The target, an IS200/IS605 family transposase from Bacteroidota: MANTYTQMYVHILFAVSKKECLIKAEWKEEMQRYMAGIIRNKGHRLVAIKAMPDHVHLLINFHTTQSISDLVKDIKGSTSKWINEQGFIQSRFSWQSGYGAFSCDASKPEKEIKYIETQEEYHRDKTVREEYIEILKREAVAYDEAYLFEDVV

The starting design, a 91-residue minibinder: GKRQVEFGNDDDDGDSIVFKFVMDDEDADELMRLQEKFFRANFDDDDDDLEKIFEKILKLIKRAAGDELSVSEGMLLFFAAFGFASRIARR

Folding the sequences together gives this model.
Amino acid sequence: MANTYTQMYVHILFAVSKKECLIKAEWKEEMQRYMAGIIRNKGHRLVAIKAMPDHVHLLINFHTTQSISDLVKDIKGSTSKWINEQGFIQSRFSWQSGYGAFSCDASKPEKEIKYIETQEEYHRDKTVREEYIEILKREAVAYDEAYLFEDVV
Amino acid sequence: GKRQVEFGNDDDDGDSIVFKFVMDDEDADELMRLQEKFFRANFDDDDDDLEKIFEKILKLIKRAAGDELSVSEGMLLFFAAFGFASRIARR
């Protein structure tokens, strides 16, 4: 009852500043481990993390009175400095200004955990033509590919 | 249920700007999705898409804030938190 900090889960998201700052598969996991270290060092518990190419999702169980704004500043500041020191990209890495933070029911974090852990690229590269071909293959329909529709752009 | 939502400026350049409000779960889920789209549109420099997404975000914020927050106040707070005021104002 007196320990209100153990009940606060917060889903935080923020994005890279530009296309030169995309988070690449080659160093994504190392960056996620670095962020986990920052969060632990500040006395909080990282519940889930997922770095997409252009943004990061964090689910954090706050254990101190540090404000969300101050924690985000620590995470973004330390991580951008570290990324630049590692030389992972040719340009200077930076985050977009700002963040969003959404509280989570402490008794039911599973929805947020699932959302974060199952993040998929929601931009599909499939065109109408590609989707049509996939359907035909699944239905085992015989056809001449010379008559397939052109891609829609 | 109800969720607390916070938008904030984490920059080192000055005073922190933090905007807090409460909204139901359904609106919070939609706002998170819109924020992801907003980040993407800003990343792609797609001003038309940005404007459409921003209008939807403001509608949700105004619904949550009720009569206590004017549209112009919501715009100023969001722009300050995300540093987008000059970009959107160009339109």

The site consisted of several target strands and the loops and helices around them. The binder's first strand ran alongside one of these strands, with binder Gln4, Glu6 and Gly8 forming backbone hydrogen bonds to target Ser103, Ala101 and Tyr99, respectively. The binder's first helix covered the target from Phe102 across Leu13 to the loop containing Val16 and Leu22, while an acidic binder loop met target Lys73 and Lys76. All structures and binding effects described here were predicted by computation, and none was measured.

## Variant 1: E6D+N42A

The pair E6D+N42A ranked far worse than the starting design, the first incumbent. Binder Glu6 had rested against target Ile68 and Tyr99 and hydrogen-bonded to the tyrosine, while binder Asn42, in the first helix, had bonded to target Gln96. The variant could not be placed reliably on the target. Aspartate is shorter than glutamate and less suited to strands, and alanine has no polar side chain, so either mutation could have been responsible.

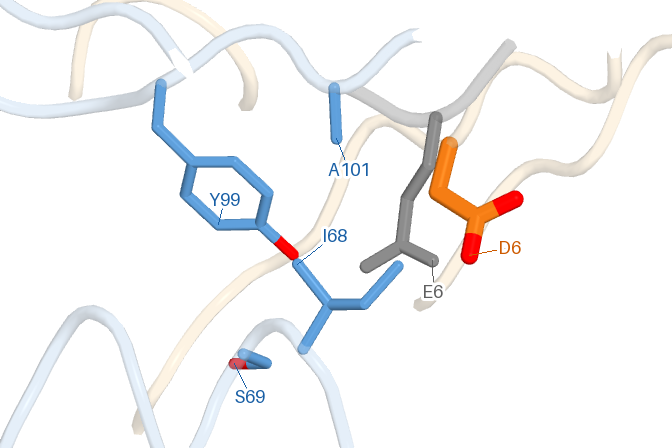
E6D is overlaid on the earlier pose, with the old side chain in gray, the new one in orange, and target Ile68, Ser69, Tyr99 and Ala101 in blue. Dashes in these pictures mark polar contacts in a single prediction; some don't hold up in repeat predictions, and the text doesn't count them.

## Variant 2: A28Y+F39M

With A28Y+F39M, both in the first helix, the design came out far behind in the prediction. Binder Phe39 had lain against target Leu13, Phe14 and Ala15, whereas binder Ala28 had only grazed target Phe102. No dependable arrangement of the complex emerged. A flexible methionine may have replaced the flat ring poorly, or the large tyrosine may have lacked room.

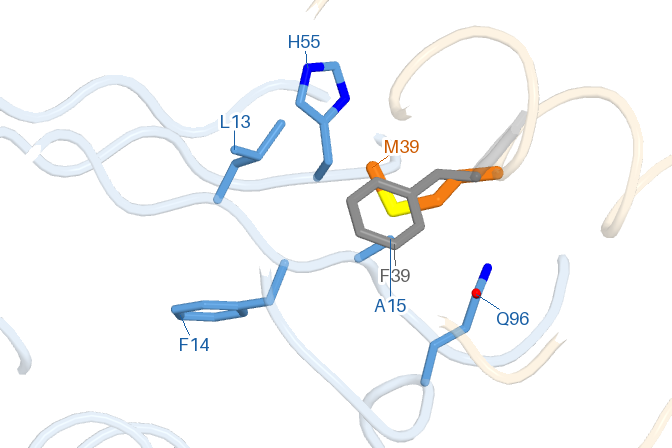
F39M is superimposed on the earlier pose beside target Leu13, Phe14, Ala15, His55 and Gln96.

## Variant 3: D10K+F82Y

The D10K+F82Y variant ranked far worse. In the binder's acidic loop, Asp10 had formed a salt bridge with target Lys76 and touched target Lys73; in its third helix, Phe82 had covered target Gly98 and Tyr99. The variant's placement was uncertain. Repulsion between the new lysine and the two target lysines was a plausible cause, but it could not be separated from the effect of the added tyrosine hydroxyl.

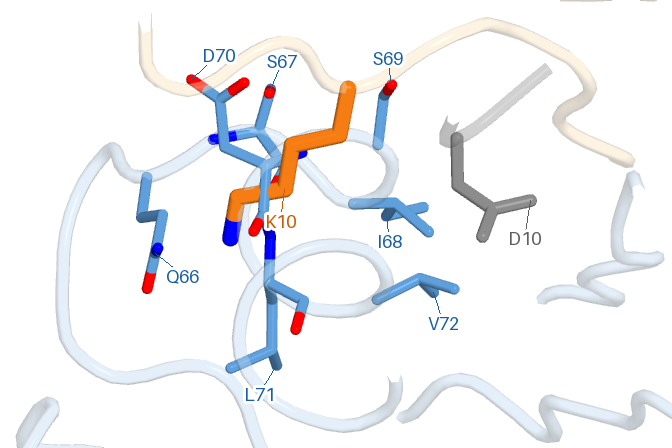
D10K is laid onto the earlier pose, with target residues Gln66 through Val72.

## Variant 4: F39W+A81Q

Combining F39W+A81Q left the ranking about the same, and the starting design was retained. Binder Trp39 kept the contacts with target Leu13, Phe14 and Ala15 and reached His55, but lost the backbone hydrogen bond to target Gln96. Binder Gln81, like the alanine before it, only brushed target Ser97, and binder Asp10 and Gln35 lost some packing. The patch appeared to accept a larger aromatic ring without net benefit.

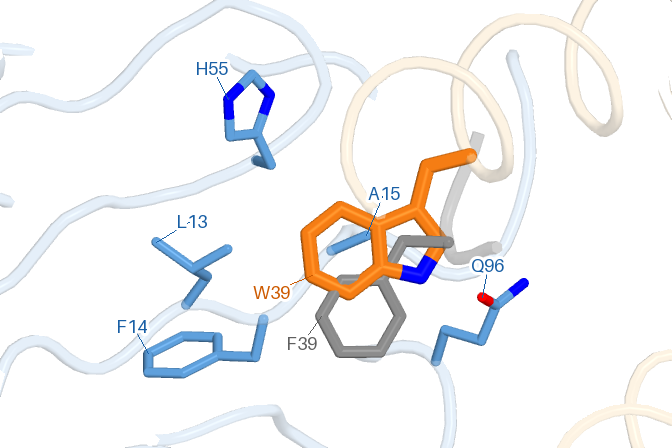
F39W is shown with target Leu13, Phe14, Ala15, His55 and Gln96.

## Variant 5: F54V

F54V came out roughly level with the incumbent and was not kept. Neither phenylalanine nor valine at this position in the binder's second helix made lasting contact with the target. Binder Asp10 lost its packing against target Val72 and Tyr99, apparently at little cost.

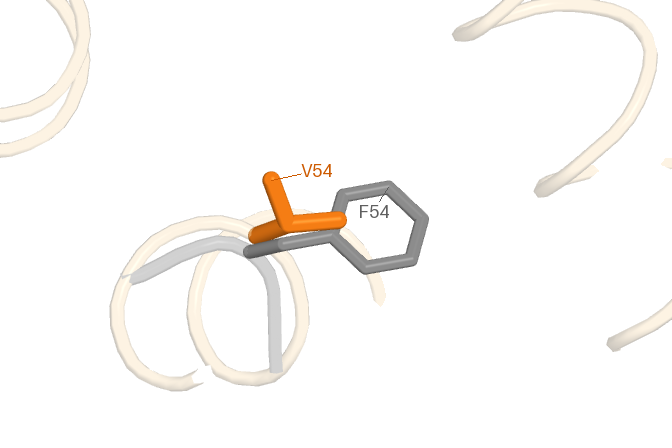
F54V is shown with no target residue near enough to draw.

## Variant 6: F82L

The single mutation F82L ranked about the same, leaving the incumbent in place. Where binder Phe82 had pressed against target Gly98 and Tyr99, leucine only skimmed these residues and Ser97. Close aromatic packing therefore seemed dispensable here, although this did not establish whether the earlier tyrosine had been harmless.

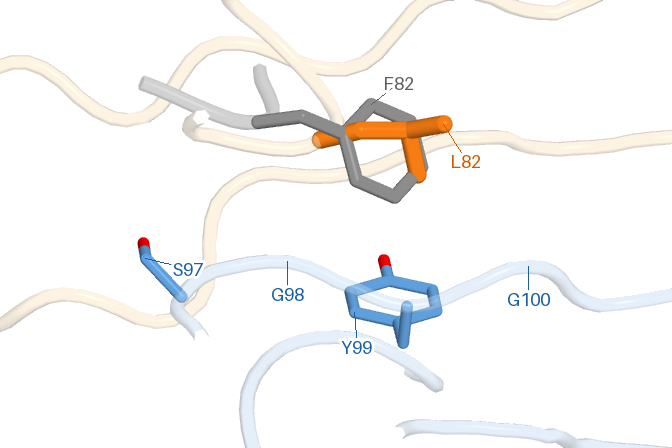
F82L appears beside target Ser97, Gly98, Tyr99 and Gly100.

## Variant 7: E6M+F84Q

E6M+F84Q finished about even in the prediction and was set aside. Binder Met6 lost the hydrogen bond to target Tyr99 but preserved the packing on target Ile68 and the backbone pairing with Ala101. Binder loop position 84 had no stable target contact in either form. Strand pairing and a side chain with sufficient reach may thus have mattered more at position 6 than the negative charge.

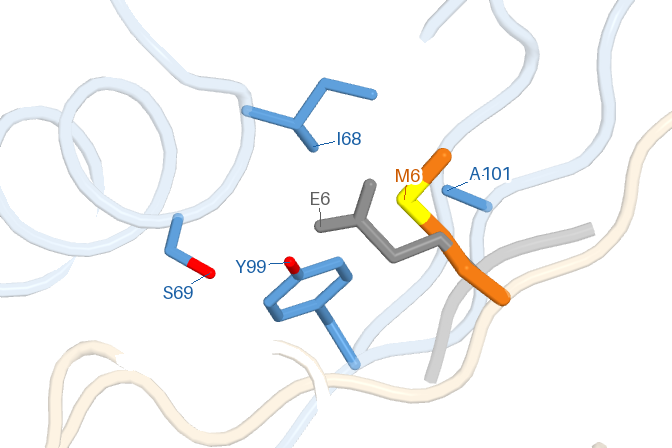
E6M is shown with target Ile68, Ser69, Tyr99 and Ala101.

## Variant 8: A81I

A81I came out ahead in the prediction and became the incumbent. In the binder's third helix, Ala81 had made only glancing contact with target Ser97 and Gly98. Binder Ile81 formed a hydrogen bond through its backbone to target Ser97, and binder Asn9 gained one to target Ser69. Since an isoleucine side chain cannot form hydrogen bonds, its branched bulk probably acted indirectly, seating the backbone in a way that glutamine had not in variant 4.

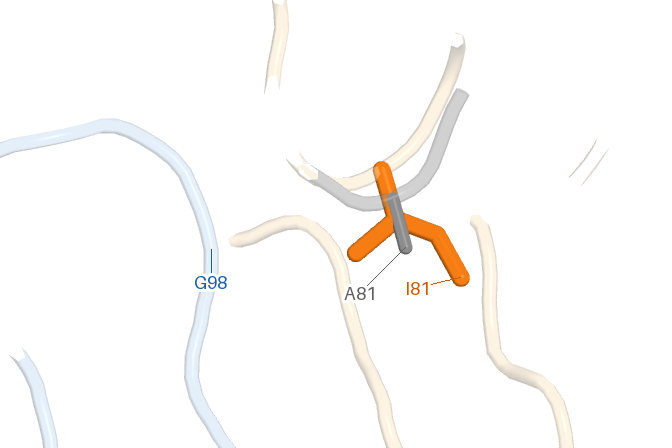
A81I appears next to target Gly98.

## Variant 9: E36M+K52R

Added to the A81I design, E36M+K52R ranked better, and both mutations were carried forward. Glu36, in the binder's first helix, had hydrogen-bonded to target His57 and Tyr115. Methionine gave up those bonds and settled against target His55, His57 and His123. Binder position 52, in the second helix, had no persistent target contact before or after.

A flexible, nonpolar side chain may have suited the histidine rings better than a carboxylate, which is costly to remove from water, but neither mutation was tested alone. The gain came despite the loss of hydrogen bonds from binder Asn9 and Asp10 to target Ser69 and Gly98, respectively.

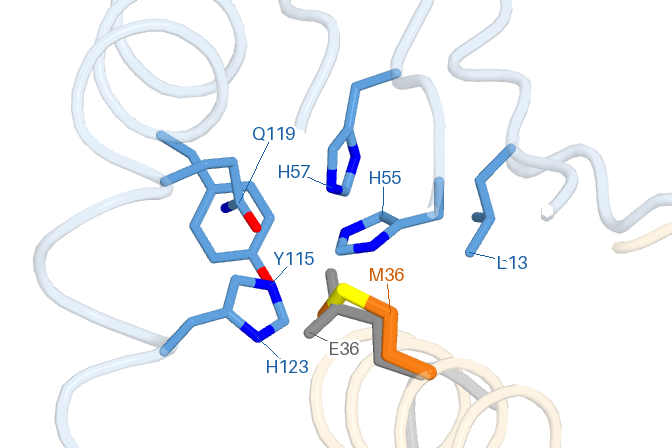
E36M is shown among target Leu13, His55, His57, Tyr115, Gln119 and His123.

## Variant 10: F43L+E51K

F43L+E51K ranked on a par with the new incumbent and was not adopted. Phe43, in the binder's first helix, had spanned target Val16, Lys18, Lys19 and Leu22, whereas leucine reached only the lysines. Binder position 51 held no steady contact either way. A new salt bridge between binder Asp44 and target Lys19 may have offset the reduced packing.

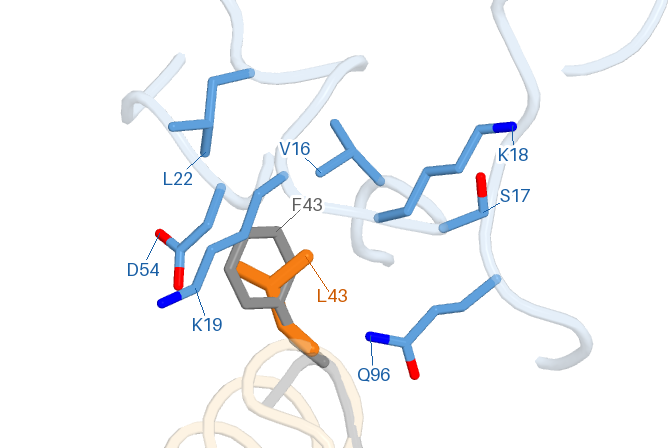
F43L is shown with the old binder laid onto the new pose, near target Val16, Lys18, Lys19 and Leu22.

## Variant 11: K59I

The ranking was essentially unchanged by K59I, so the incumbent stood. Neither residue at this position in the binder's second helix engaged the target consistently. Binder Asp10 regained its hydrogen bond to the backbone of target Gly98, which suggested that this bond alone counted for little.

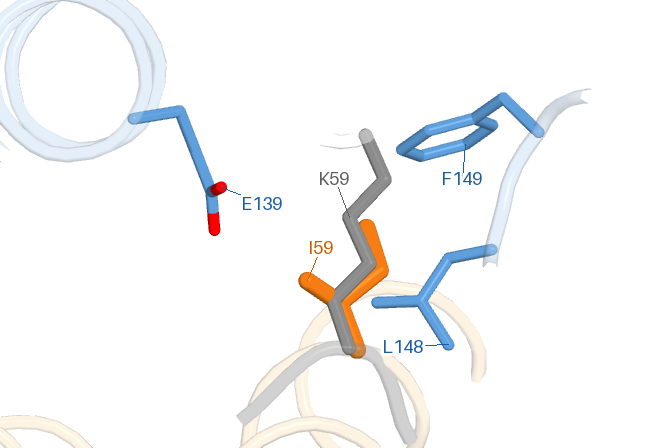
K59I is shown with the old binder overlaid on the new pose, alongside target Glu139, Leu148 and Phe149.

## Variant 12: G8Y

G8Y fell far behind in the prediction. Gly8, in the binder's first strand, had paired backbone to backbone with target Tyr99, and the variant had no trustworthy bound position. Glycine fits spaces and backbone angles that other residues cannot, so the tyrosine probably crowded the interface or distorted the strand.

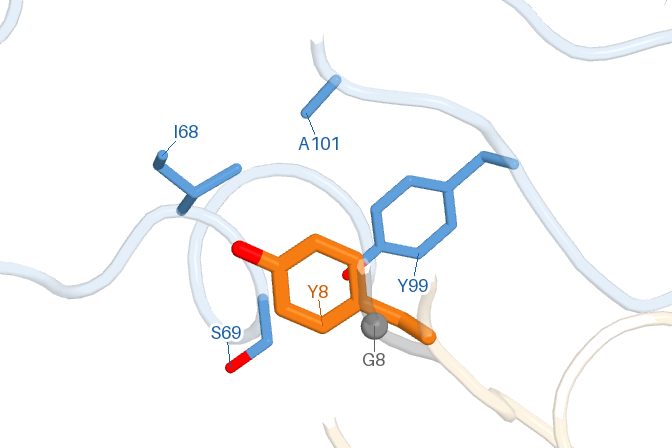
G8Y appears with target Ile68, Ser69, Tyr99 and Ala101.

## Variant 13: D12E+E55T

D12E+E55T ranked much like the incumbent and was dropped. Binder Asp12, which had formed a salt bridge with target Lys73 in the starting design, by now only grazed it, and glutamate made no lasting contact. Binder position 55, in the second helix, had none before or after, so there was apparently little to lose.

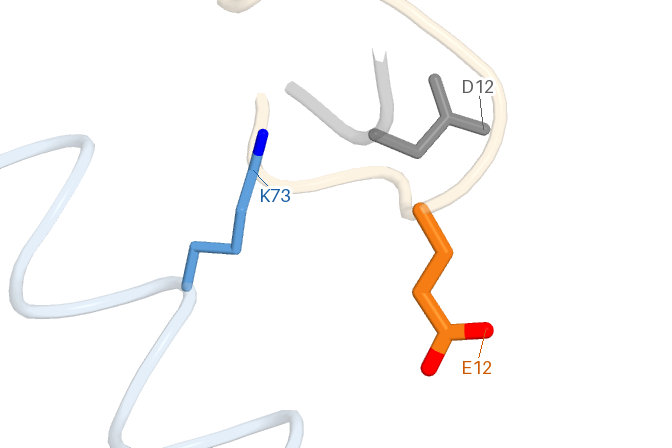
D12E is shown with target Lys73.

## Variant 14: D11E

D11E came out neither ahead nor behind and was not retained. Binder Asp11 had lightly touched target Lys73, and the longer glutamate also brushed target Ser97. The mutation preserved the loop's charge without adding a firm interaction, which was consistent with the result.

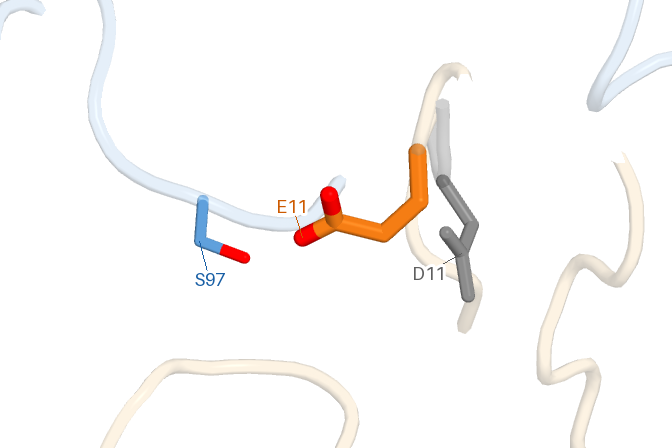
D11E appears beside target Ser97.

## Variant 15: K59I+V71M

With K59I+V71M the design ranked about the same, and the incumbent remained. These positions, in the binder's second and third helices, made no sustained target contact with either the old or the new side chains. As with K59I alone, the bond from binder Asp10 to target Gly98 returned without evident benefit.

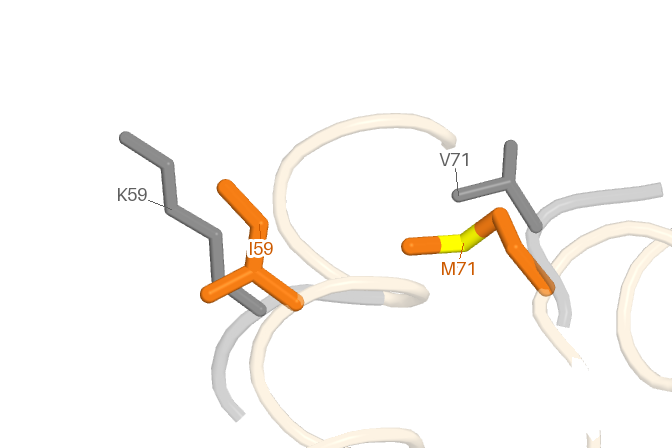
K59I+V71M is shown with no target residue within drawing distance.

## Variant 16: F39Y

F39Y ranked worse than the incumbent and was discarded. Binder Tyr39 kept the contacts with target Phe14, Ala15 and Gln96 and added a hydrogen bond to the backbone of target Gly98, but no longer rested on target Leu13. Binder Met36 picked up contact with that leucine, and binder Asp29 formed a salt bridge with target Lys111. Accommodating the polar hydroxyl, and losing the ring's contact with the leucine, may have cost more than these additions returned.

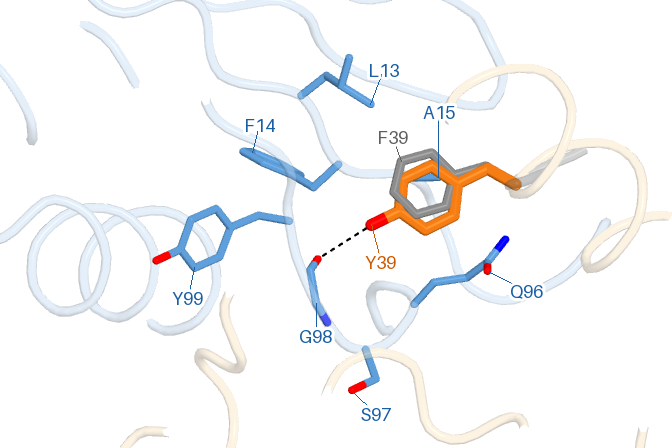
F39Y is shown with target Leu13, Phe14, Ala15, Gln96 and Gly98.

## The resulting design

The best design overall was variant 9, which carried E36M+K52R+A81I and ranked far better than the start, with a confidently predicted interface.

Its sequence: GKRQVEFGNDDDDGDSIVFKFVMDDEDADELMRLQMKFFRANFDDDDDDLERIFEKILKLIKRAAGDELSVSEGMLLFFAIFGFASRIARR

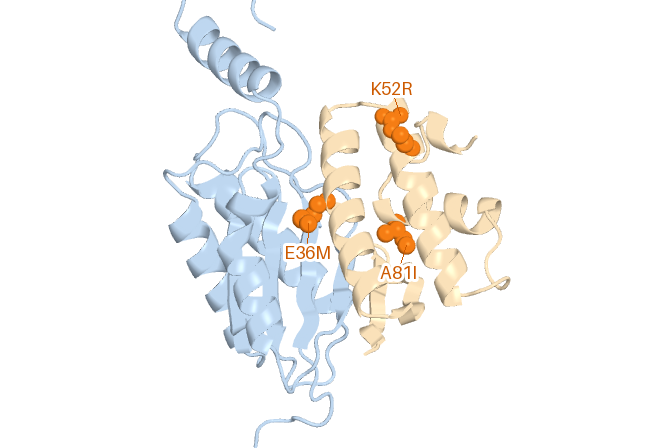
The final complex is shown with the target in pale blue, the binder in pale orange, and the side chains changed by E36M+K52R+A81I as orange spheres.

## What the target wanted from a binder

The predictions favored a binder strand paired with target residues Tyr99 to Ser103, with glycine at binder position 8 and a long side chain, glutamate or methionine, at position 6. Along the binder's first helix they favored nonpolar packing: Leu31 and Met32 on target Phe102, Phe39 on target Leu13 to Ala15, and probably Met36, introduced together with Arg52, against the target histidines. Isoleucine was favored over alanine at binder position 81. Binder Arg3, Asp10 and Arg40 supplied charges complementary to target Glu112, Lys76 and Asp54, and binder Asn42 bonded to target Gln96, although none of these was tested alone.

Leucine was tolerated at binder position 82 and, in paired mutations, so were leucine at 43 and tryptophan at 39. Mutations confined to positions outside the interface gained nothing. The predictions disfavored tyrosine at binder position 8 strongly and at 39 plainly. With less certainty, because the mutations came in pairs, they also argued against shortening residues 6 and 42, enlarging residue 28, removing the aromatic ring at 39, adding a hydroxyl at 82, or placing a positive charge at 10 beside the target's lysines.